Designing a minibinder against a Lactobacillus GTP pyrophosphokinase

The starting design was an 83-residue minibinder with one strand and two helices, aimed at a GTP pyrophosphokinase from Lactobacillus.

Target sequence: MNIYGKYEPTLHQILDDFTTQLVNLNKSYQENYHENLFEHLNGRIKTQKSMIEKCQRKNLPVTPYSALRENRDSICVRIVCNFIDDIYTCINLIEKMSDIEIVTKKDYITNAKPNDYRSYHFIIFFPNFIF

Starting binder: NPPPLFQATVYLQEGPGRRGYSAEQYARFVEEFIEELIEGLANLELKFLKGELSEEEYEEIRRDMEDDLDRLREEREELERRQ

The predicted pose of the binder on its target:
């Protein structure tokens, strides 16, 4: 039995639906502006091994509840843009998607120093998928 | 207990500044990102030791960067399996 239990098929469905929306967003942007909004999209379900190790590091029970509520990265998506301005354009467009709710935004780009961490984080919630 | 939630973490970042790249070029980019993130963790610690960050700020940023590094290493492993 894996750590995601009966919820694993739903995680894959959400990932597929969300990444399809992002692909369509990029395609629409290309059609309107003749430029890609982003150059690379990687979507993944955190592996069972990695999620178990994370639960253990955080002293959490190895359960679906820990994996899906206490840890917010069972679904992980990486979007790689050419330019910083494209990142903020992408953020604005994602915020307009009707089937998600933004829980947390963390802007490490504005606070970055040379050779420091330069990333922007969303944590998003998918309200239309119910356990 | 409240029900489990379906959540995702989305990382947005700047790439190498070129259009389209092969799987091999992306694998190299991921390696470079891992190296930059490791260096960034060291720089973050230096900022904390210089008093530029509170302990709470340092720990929050460090956790986020370590989580991203964990994800990048997992992504690297997948890219290596495909080669």
């Amino acid at each position: 039995m894996n750590i995601y239990g009966k919820y694993e098929p739903t995680l894959h469905q959400i990932l597929d639906d969300f990444t399809t929306q992002l692909v369509n967003l990029n395609k629409s942007y290309q059609e309107n502006y003749h430029e890609n909004l982003f150059e690379h999209l990687n979507g993944r379900i955190k592996t069972q091994k990695s999620m178990i190790e994370k639960c253990q590091r955080k002293n959490l029970p190895v359960t679906p509840y820990s994996a899906l509520r206490e840890n917010r990265d069972s679904i992980c998506v990486r979007i790689v843009c050419n330019f910083i301005d494209d990142i903020y354009t992408c953020i604005n467009l994602i915020e307009k998607m009707s089937d998600i709710e933004i829980v947390t935004k963390k802007d490490y780009i504005t606070n970055a120093k040379p050779n420091d961490y330069r990333s922007y984080h969303f944590i998003i919630f998918f309200p239309n998928f119910i356990f | 207990n409240p029900p489990p939630l379906f959540q995702a973490t989305v990382y947005l970042q700047e790439g190498p500044g070129r259009r389209g790249y092969s799987a091999e070029q992306y694998a190299r980019f991921v390696e470079e990102f891992i190296e930059e993130l490791i260096e960034g963790l060291a720089n973050l610690e230096l900022k904390f030791l210089k008093g530029e960050l509170s302990e709470e700020e340092y720990e929050e940023i460090r956790r986020d960067m370590e989580d991203d590094l964990d994800r990048l290493r997992e992504e690297r492993e997948e890219l290596e399996r495909r080669q």

The binder's strand slotted into the target's sheet, pairing through its backbone with target residues Ile75 to Cys81 on one side and Tyr120 to Phe126 on the other. Its first helix lay against the target's His40, Val80 and Tyr117, and its second crossed a surface bearing lysines and arginines.

All structures here were computed, and every verdict on binding is a prediction drawn from a modeled interface, not a measurement. Each mutant was made from the best design so far, the current lead, and compared with it.

1. The first mutation was methionine 65 to isoleucine, in the binder's second helix, where Met65 rested on the target's Tyr117. It was predicted to be neutral, and the starting design stayed the lead. Ile65 met the same ring, suggesting that either nonpolar shape could cover it.

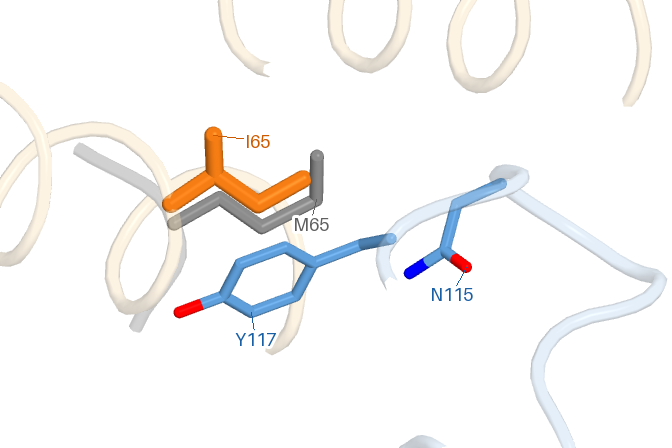
Methionine 65 to isoleucine near target Asn115 and Tyr117, with the old side chain in gray, the new one in orange and target residues in blue. Each close-up shows one of several predicted models, with close polar atoms joined by dashes; the text follows the consensus of the predictions, so the two can differ.

2. Binder glycine 20, in the loop after the strand, was changed to threonine. Its backbone had hydrogen-bonded to the target's Glu39. Predicted affinity was about the same, so the mutation was not kept. Thr20 made no lasting contact with the target, which implied that the lost bond contributed little.

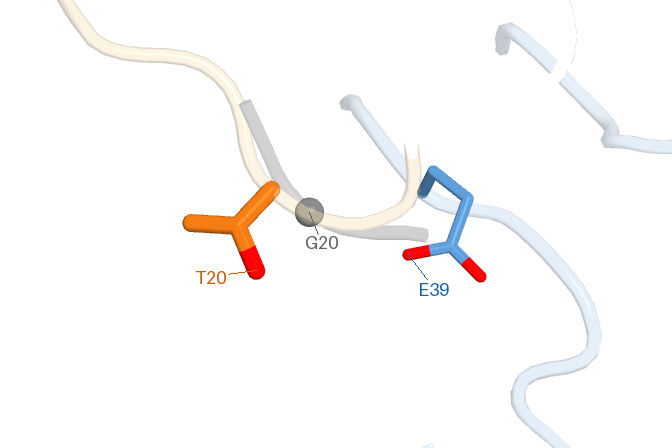
Glycine 20 to threonine, beside target Glu39.

3. In the binder's first helix, tyrosine 26, which lay against target His40, was changed to asparagine. The mutation was predicted to be tolerated, without displacing the lead. Asn26 still touched His40 and added hydrogen bonds to it and to target Arg78. These may have compensated for losing the aromatic ring.

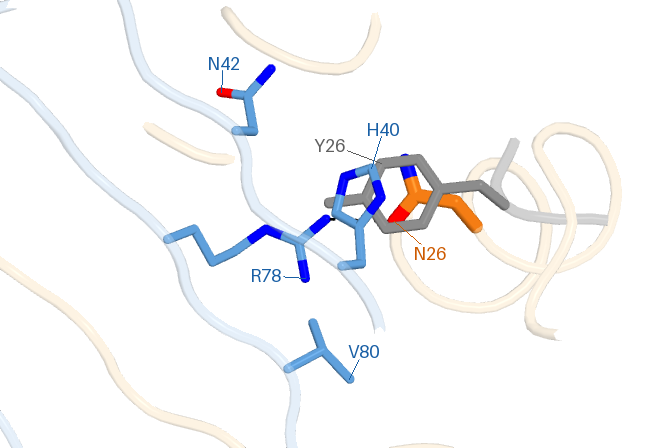
Tyrosine 26 to asparagine, with target His40, Asn42, Arg78 and Val80.

4. This mutant changed strand residue leucine 12 to tryptophan. Leu12 filled a largely hydrophobic pocket formed by the target's Ile79, Ile87, Cys90, Ile91, Tyr120 and Phe122. The predicted effect was negative, and leucine stayed. Trp12 touched all of these and reached target Ile94, but its backbone bond to target Ser119 disappeared, and binder Val10 lost its packing against target Phe122. The large ring probably crowded the pocket and disturbed the strand.

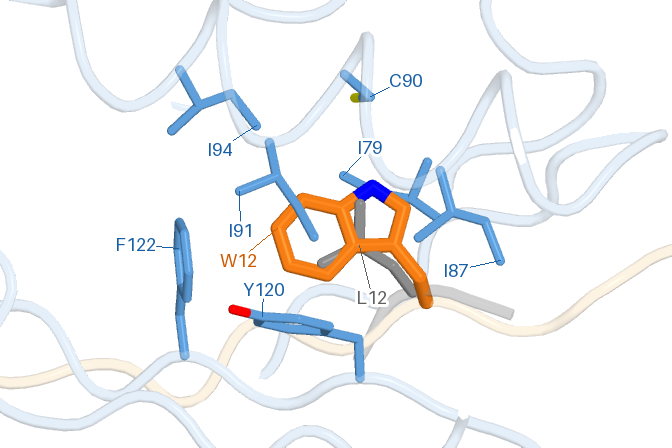
Leucine 12 to tryptophan among target Ile79, Ile87, Cys90, Ile91, Ile94, Tyr120 and Phe122.

5. Glutamate 39 to tyrosine altered a position in the binder's first helix that had no consistent contact with the target. Predicted affinity hardly moved, and the lead was unchanged. Tyr39 only grazed target Asn115, presumably burying too little surface to matter.

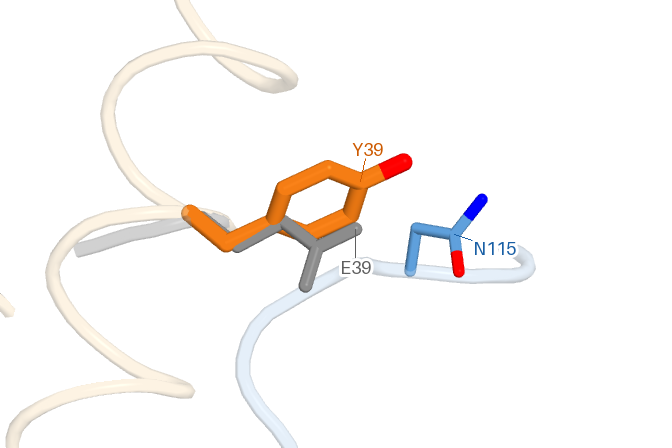
Glutamate 39 to tyrosine, near target Asn115.

6. In the binder's N-terminal loop, proline 3 was changed to threonine. Pro3 touched target Phe131 and made a backbone hydrogen bond to target Arg69. The change was predicted to be neutral and was set aside. Thr3 stayed on Phe131, while it and neighboring binder residues let go of Arg69, suggesting that those contacts were dispensable.

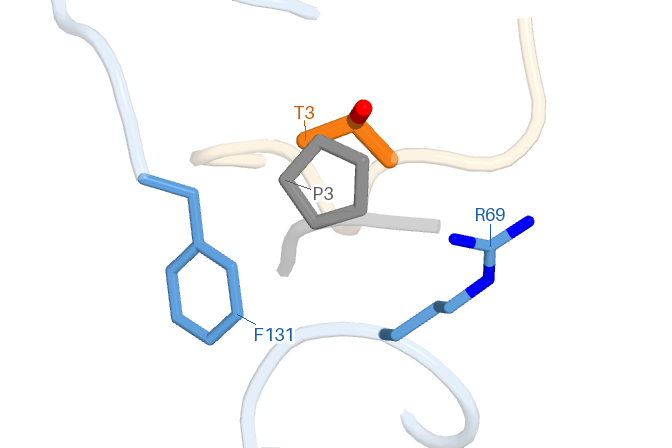
Proline 3 to threonine, with target Arg69 and Phe131.

7. Next came proline 4 to isoleucine, in the same loop, where Pro4 nestled against the target's Tyr7, Leu68 and Phe131. This was predicted to be tolerated but was not adopted. Ile4 retained Tyr7 and Leu68 and gave up Phe131. One nonpolar side chain apparently served about as well as the other.

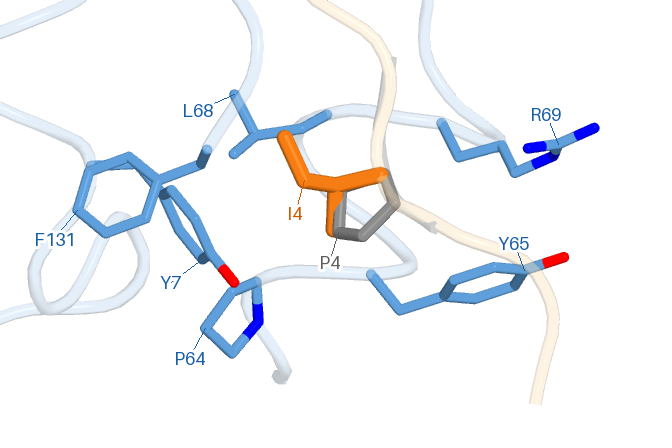
Proline 4 to isoleucine, with target Tyr7, Pro64, Tyr65, Leu68, Arg69 and Phe131.

8. Binder leucine 12, in the pocket between target Ile79 and Phe122, was changed to valine. The predicted effect was neutral, leaving the lead in place. Val12 touched only the target's Ile79, Ile87 and Cys90 with its side chain, but kept the backbone pairing with Tyr120, and binder Glu14 newly paired with target Arg118. The pocket seemed to accept underfilling more readily than overfilling.

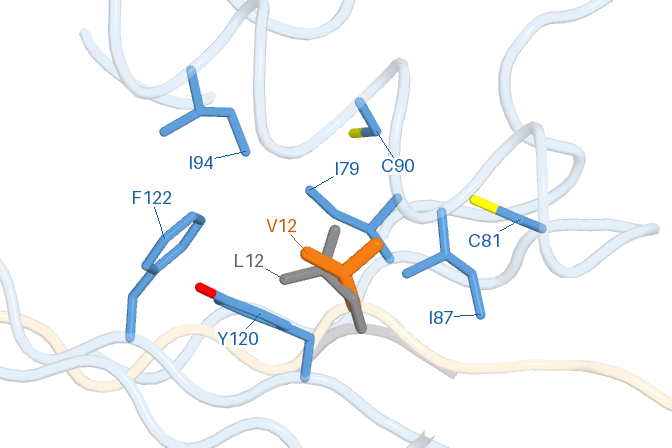
Leucine 12 to valine among target Ile79, Cys81, Ile87, Cys90, Ile94, Tyr120 and Phe122.

9. Binder tyrosine 26, the residue on target His40, was changed to glutamine. The mutation was predicted to be deleterious and was dropped. Gln26 still touched His40 but formed none of the hydrogen bonds seen with asparagine. The longer amide may have been poorly placed to make up for the missing ring.

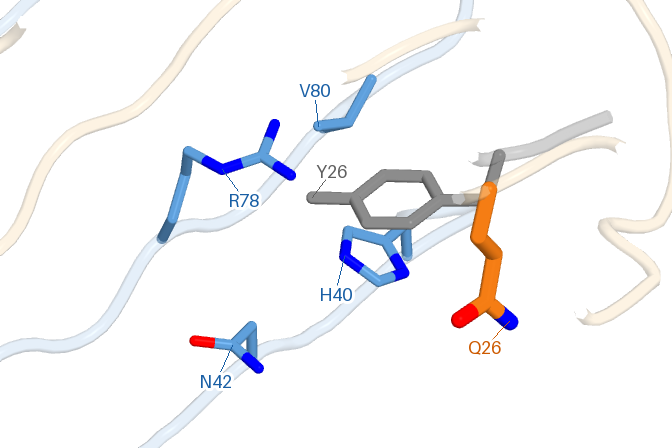
Tyrosine 26 to glutamine, with target His40, Asn42, Arg78 and Val80.

10. Valine 10 to isoleucine changed the middle of the binder's strand, where Val10 sat against the target's Phe18, Val77 and Ile79 and paired with Phe122. Predicted affinity was higher, and this mutant became the current lead. Ile10 preserved those contacts and also reached target Ile124. Its extra carbon likely filled spare hydrophobic space while keeping the beta-branched shape that suits a strand.

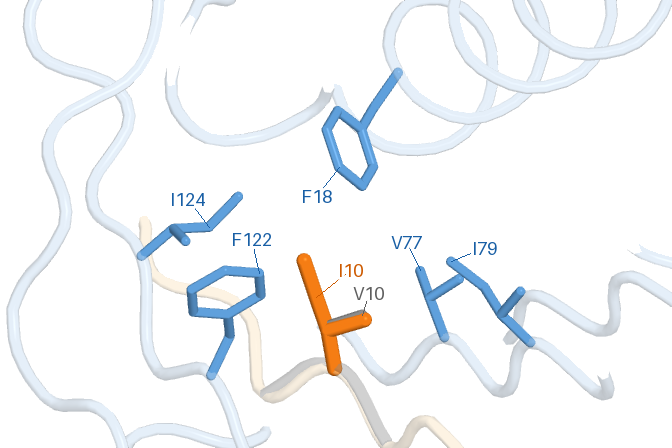
Valine 10 to isoleucine among target Phe18, Val77, Ile79, Phe122 and Ile124.

11. On the Ile10 lead, tyrosine 11 was changed to asparagine. Tyr11 paired with the backbone of target Val77 and Ile79, and its ring lay against target Arg78 and His121. The mutation was predicted to stabilize the complex, so the lead now carried both Ile10 and Asn11. Asn11 kept the pairing and the Arg78 contact, and hydrogen-bonded to target Ser119 and His121. Binder Lys47 also gained a salt bridge to target Asp116. A small amide probably suited this polar face of the sheet better than a bulky ring.

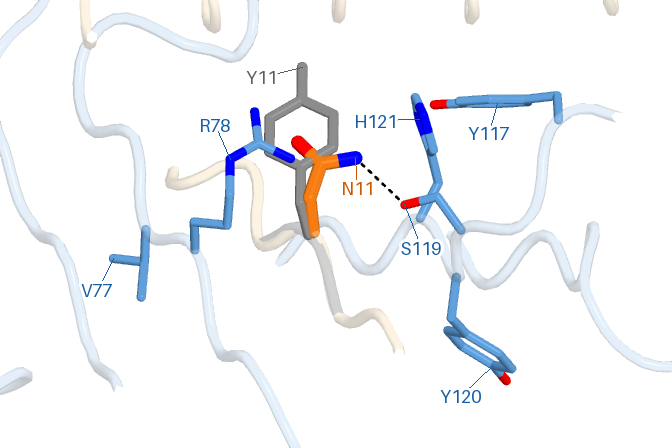
Tyrosine 11 to asparagine, with target Val77, Arg78, Tyr117, Ser119, Tyr120 and His121.

12. In the binder's second helix, glutamate 74 was changed to lysine. In the current lead, Glu74 formed salt bridges with target Arg44 and Lys46 and hydrogen bonds with target Thr47 and Ser50. The mutation was predicted to be severely damaging and was discarded. Lys74 found no stable partner, and binder Ile10 and Asn11 lost contacts too. Removal of the carboxylate's network was the likely cause, perhaps compounded by charge repulsion.

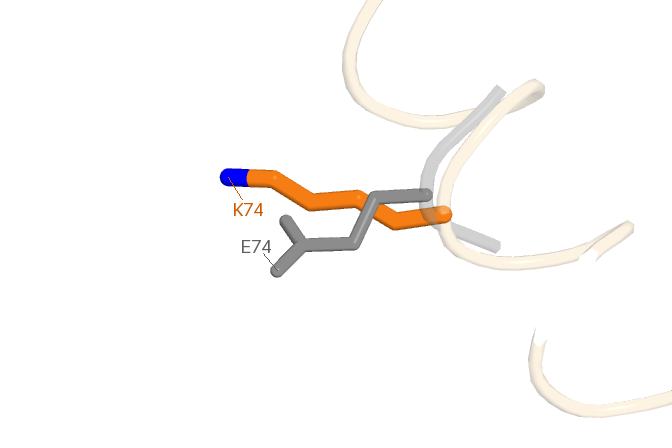
Glutamate 74 to lysine, with the earlier binder overlaid on the new pose and no target residue near enough to draw.

13. Glutamine 7 to arginine fell early in the binder's strand, where Gln7 hydrogen-bonded to the backbone of target Leu68 and Arg69 and leaned on target Arg72. Predicted affinity was essentially unchanged, and glutamine was retained. Arg7 kept those contacts, bonded to the backbone of target Asn71 and touched target Phe125. Placing its positive charge beside Arg72 may have canceled these gains.

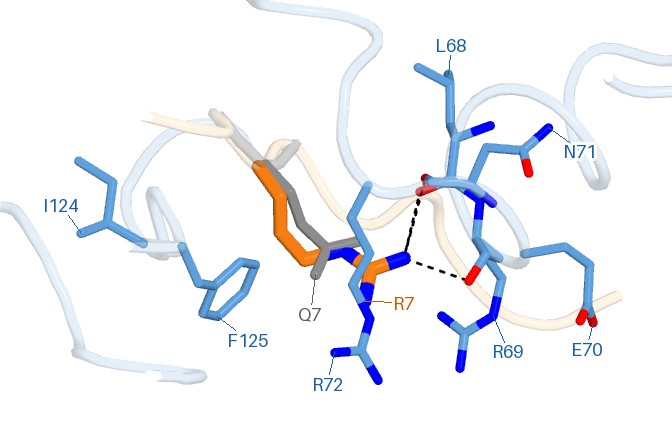
Glutamine 7 to arginine, with target Leu68 through Arg72, Ile124 and Phe125.

14. Strand residue threonine 9 was changed to valine. Thr9 hydrogen-bonded to the backbone of target Arg72, Ile75 and Val77 and touched target Asp73. The swap was predicted to be neutral, so the lead stood. Val9 lost the bonds to Arg72 but gained packing against target Cys76 and Ile123, plausibly an even trade.

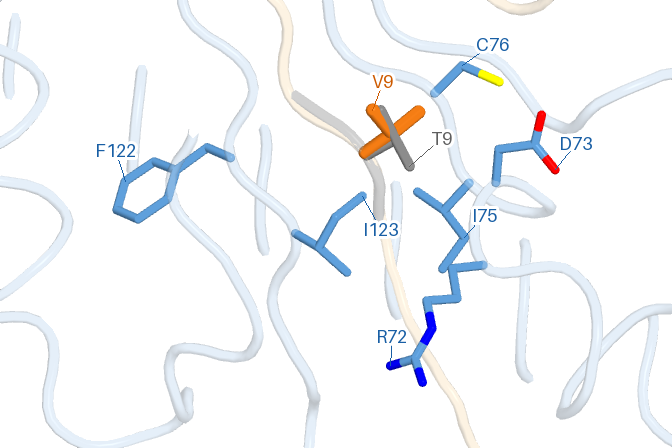
Threonine 9 to valine, with target Arg72, Asp73, Ile75, Cys76, Phe122 and Ile123.

15. Binder glutamate 74, partner of the target's Arg44, Lys46, Thr47 and Ser50, was changed to leucine. Predicted affinity was far lower, and the mutant was rejected. Leu74 held no regular contact with the target, and the binder shifted position. Because leucine is uncharged, repulsion alone seemed unable to explain this position's sensitivity.

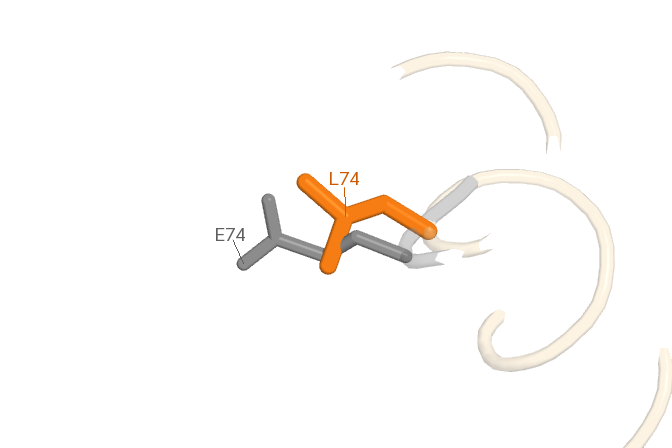
Glutamate 74 to leucine, with the earlier binder superimposed on the new pose and no target residue within drawing range.

16. Glutamate 74 to serine put a small hydroxyl side chain where the binder had bridged target Arg44 and Lys46. It was predicted to destabilize the complex greatly, and glutamate remained. Ser74 did not engage the target, and binder Ile10 again lost contact with target Ile79. Polarity was apparently insufficient without glutamate's charge and reach.

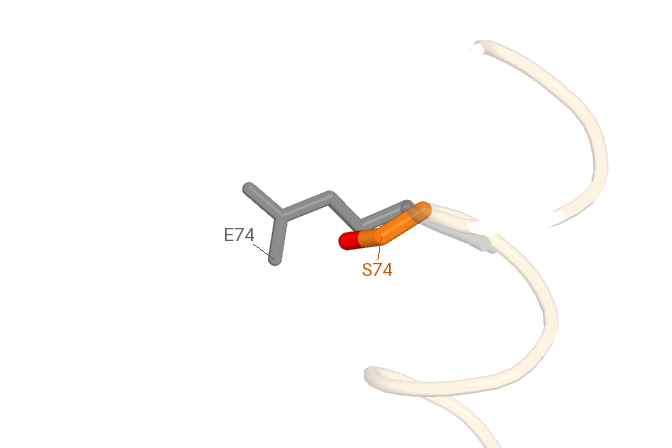
Glutamate 74 to serine, with the earlier binder laid over the new pose and no target residue close enough to show.

17. Leucine 12 to glutamine placed an amide at the binder position that occupied the pocket around target Ile79, Ile91 and Phe122. The predicted effect was negative, and the lead was kept. The binder shifted, and Gln12 lost its pairing with target Tyr120, instead bonding to the backbone of target Asn82 and touching Phe83, Ile84 and Ile87. Burying a polar group in that pocket was probably too costly.

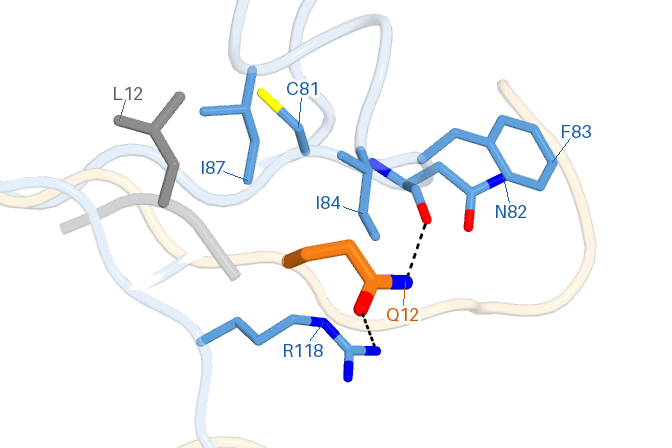
Leucine 12 to glutamine, with the earlier binder overlaid on the new pose and target Cys81 through Ile84, Ile87 and Arg118 drawn.

18. In the binder's second helix, aspartate 68 was changed to methionine. Asp68 made a salt bridge with target Arg78 and a hydrogen bond with target Tyr117. The mutation was predicted to be strongly deleterious and was not carried forward. Met68 lay against target Tyr117 and His121 but made neither polar interaction, and binder Asn11 lost its bond to target Ser119. Nonpolar packing seemingly could not replace the charge pairing with Arg78.

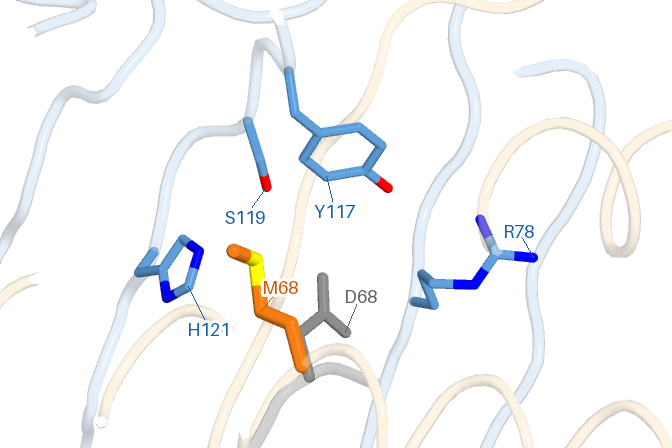
Aspartate 68 to methionine, with target Arg78, Tyr117, Ser119 and His121.

The best design overall was mutant 11, combining valine 10 to isoleucine with tyrosine 11 to asparagine. Its predicted affinity was far higher than that of the starting design, and its interface was modeled with confidence.

Final binder: NPPPLFQATINLQEGPGRRGYSAEQYARFVEEFIEELIEGLANLELKFLKGELSEEEYEEIRRDMEDDLDRLREEREELERRQ

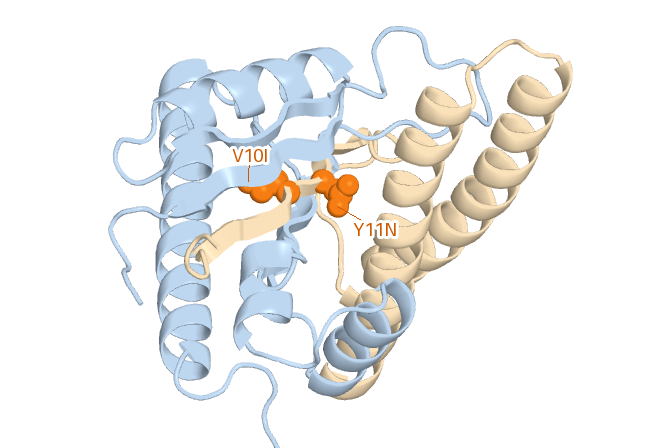
The whole final complex, with the target in pale blue, the binder in pale orange and the side chains that differ from the start as orange spheres.

For this target, the predictions favored a binder strand paired on both edges, with side chains matched to each face of the sheet. On the hydrophobic face, isoleucine at binder position 10 was preferred to valine, and position 12 needed a modest aliphatic residue, leucine or valine, rather than tryptophan or glutamine. On the polar face, asparagine at position 11 was favored, within hydrogen-bonding reach of target Ser119 and His121.

The predictions also favored keeping acidic residues opposite the target's basic surface: binder Asp68 for target Arg78, and binder Glu74 for target Arg44 and Lys46. Replacing either brought the largest predicted losses. Binder position 26 accepted tyrosine or asparagine but not glutamine, while the changes tried at positions 3, 4, 7, 9, 20, 39 and 65 made little predicted difference. The main things to avoid were bulk or polarity in the pocket at position 12 and loss of the carboxylates at 68 and 74.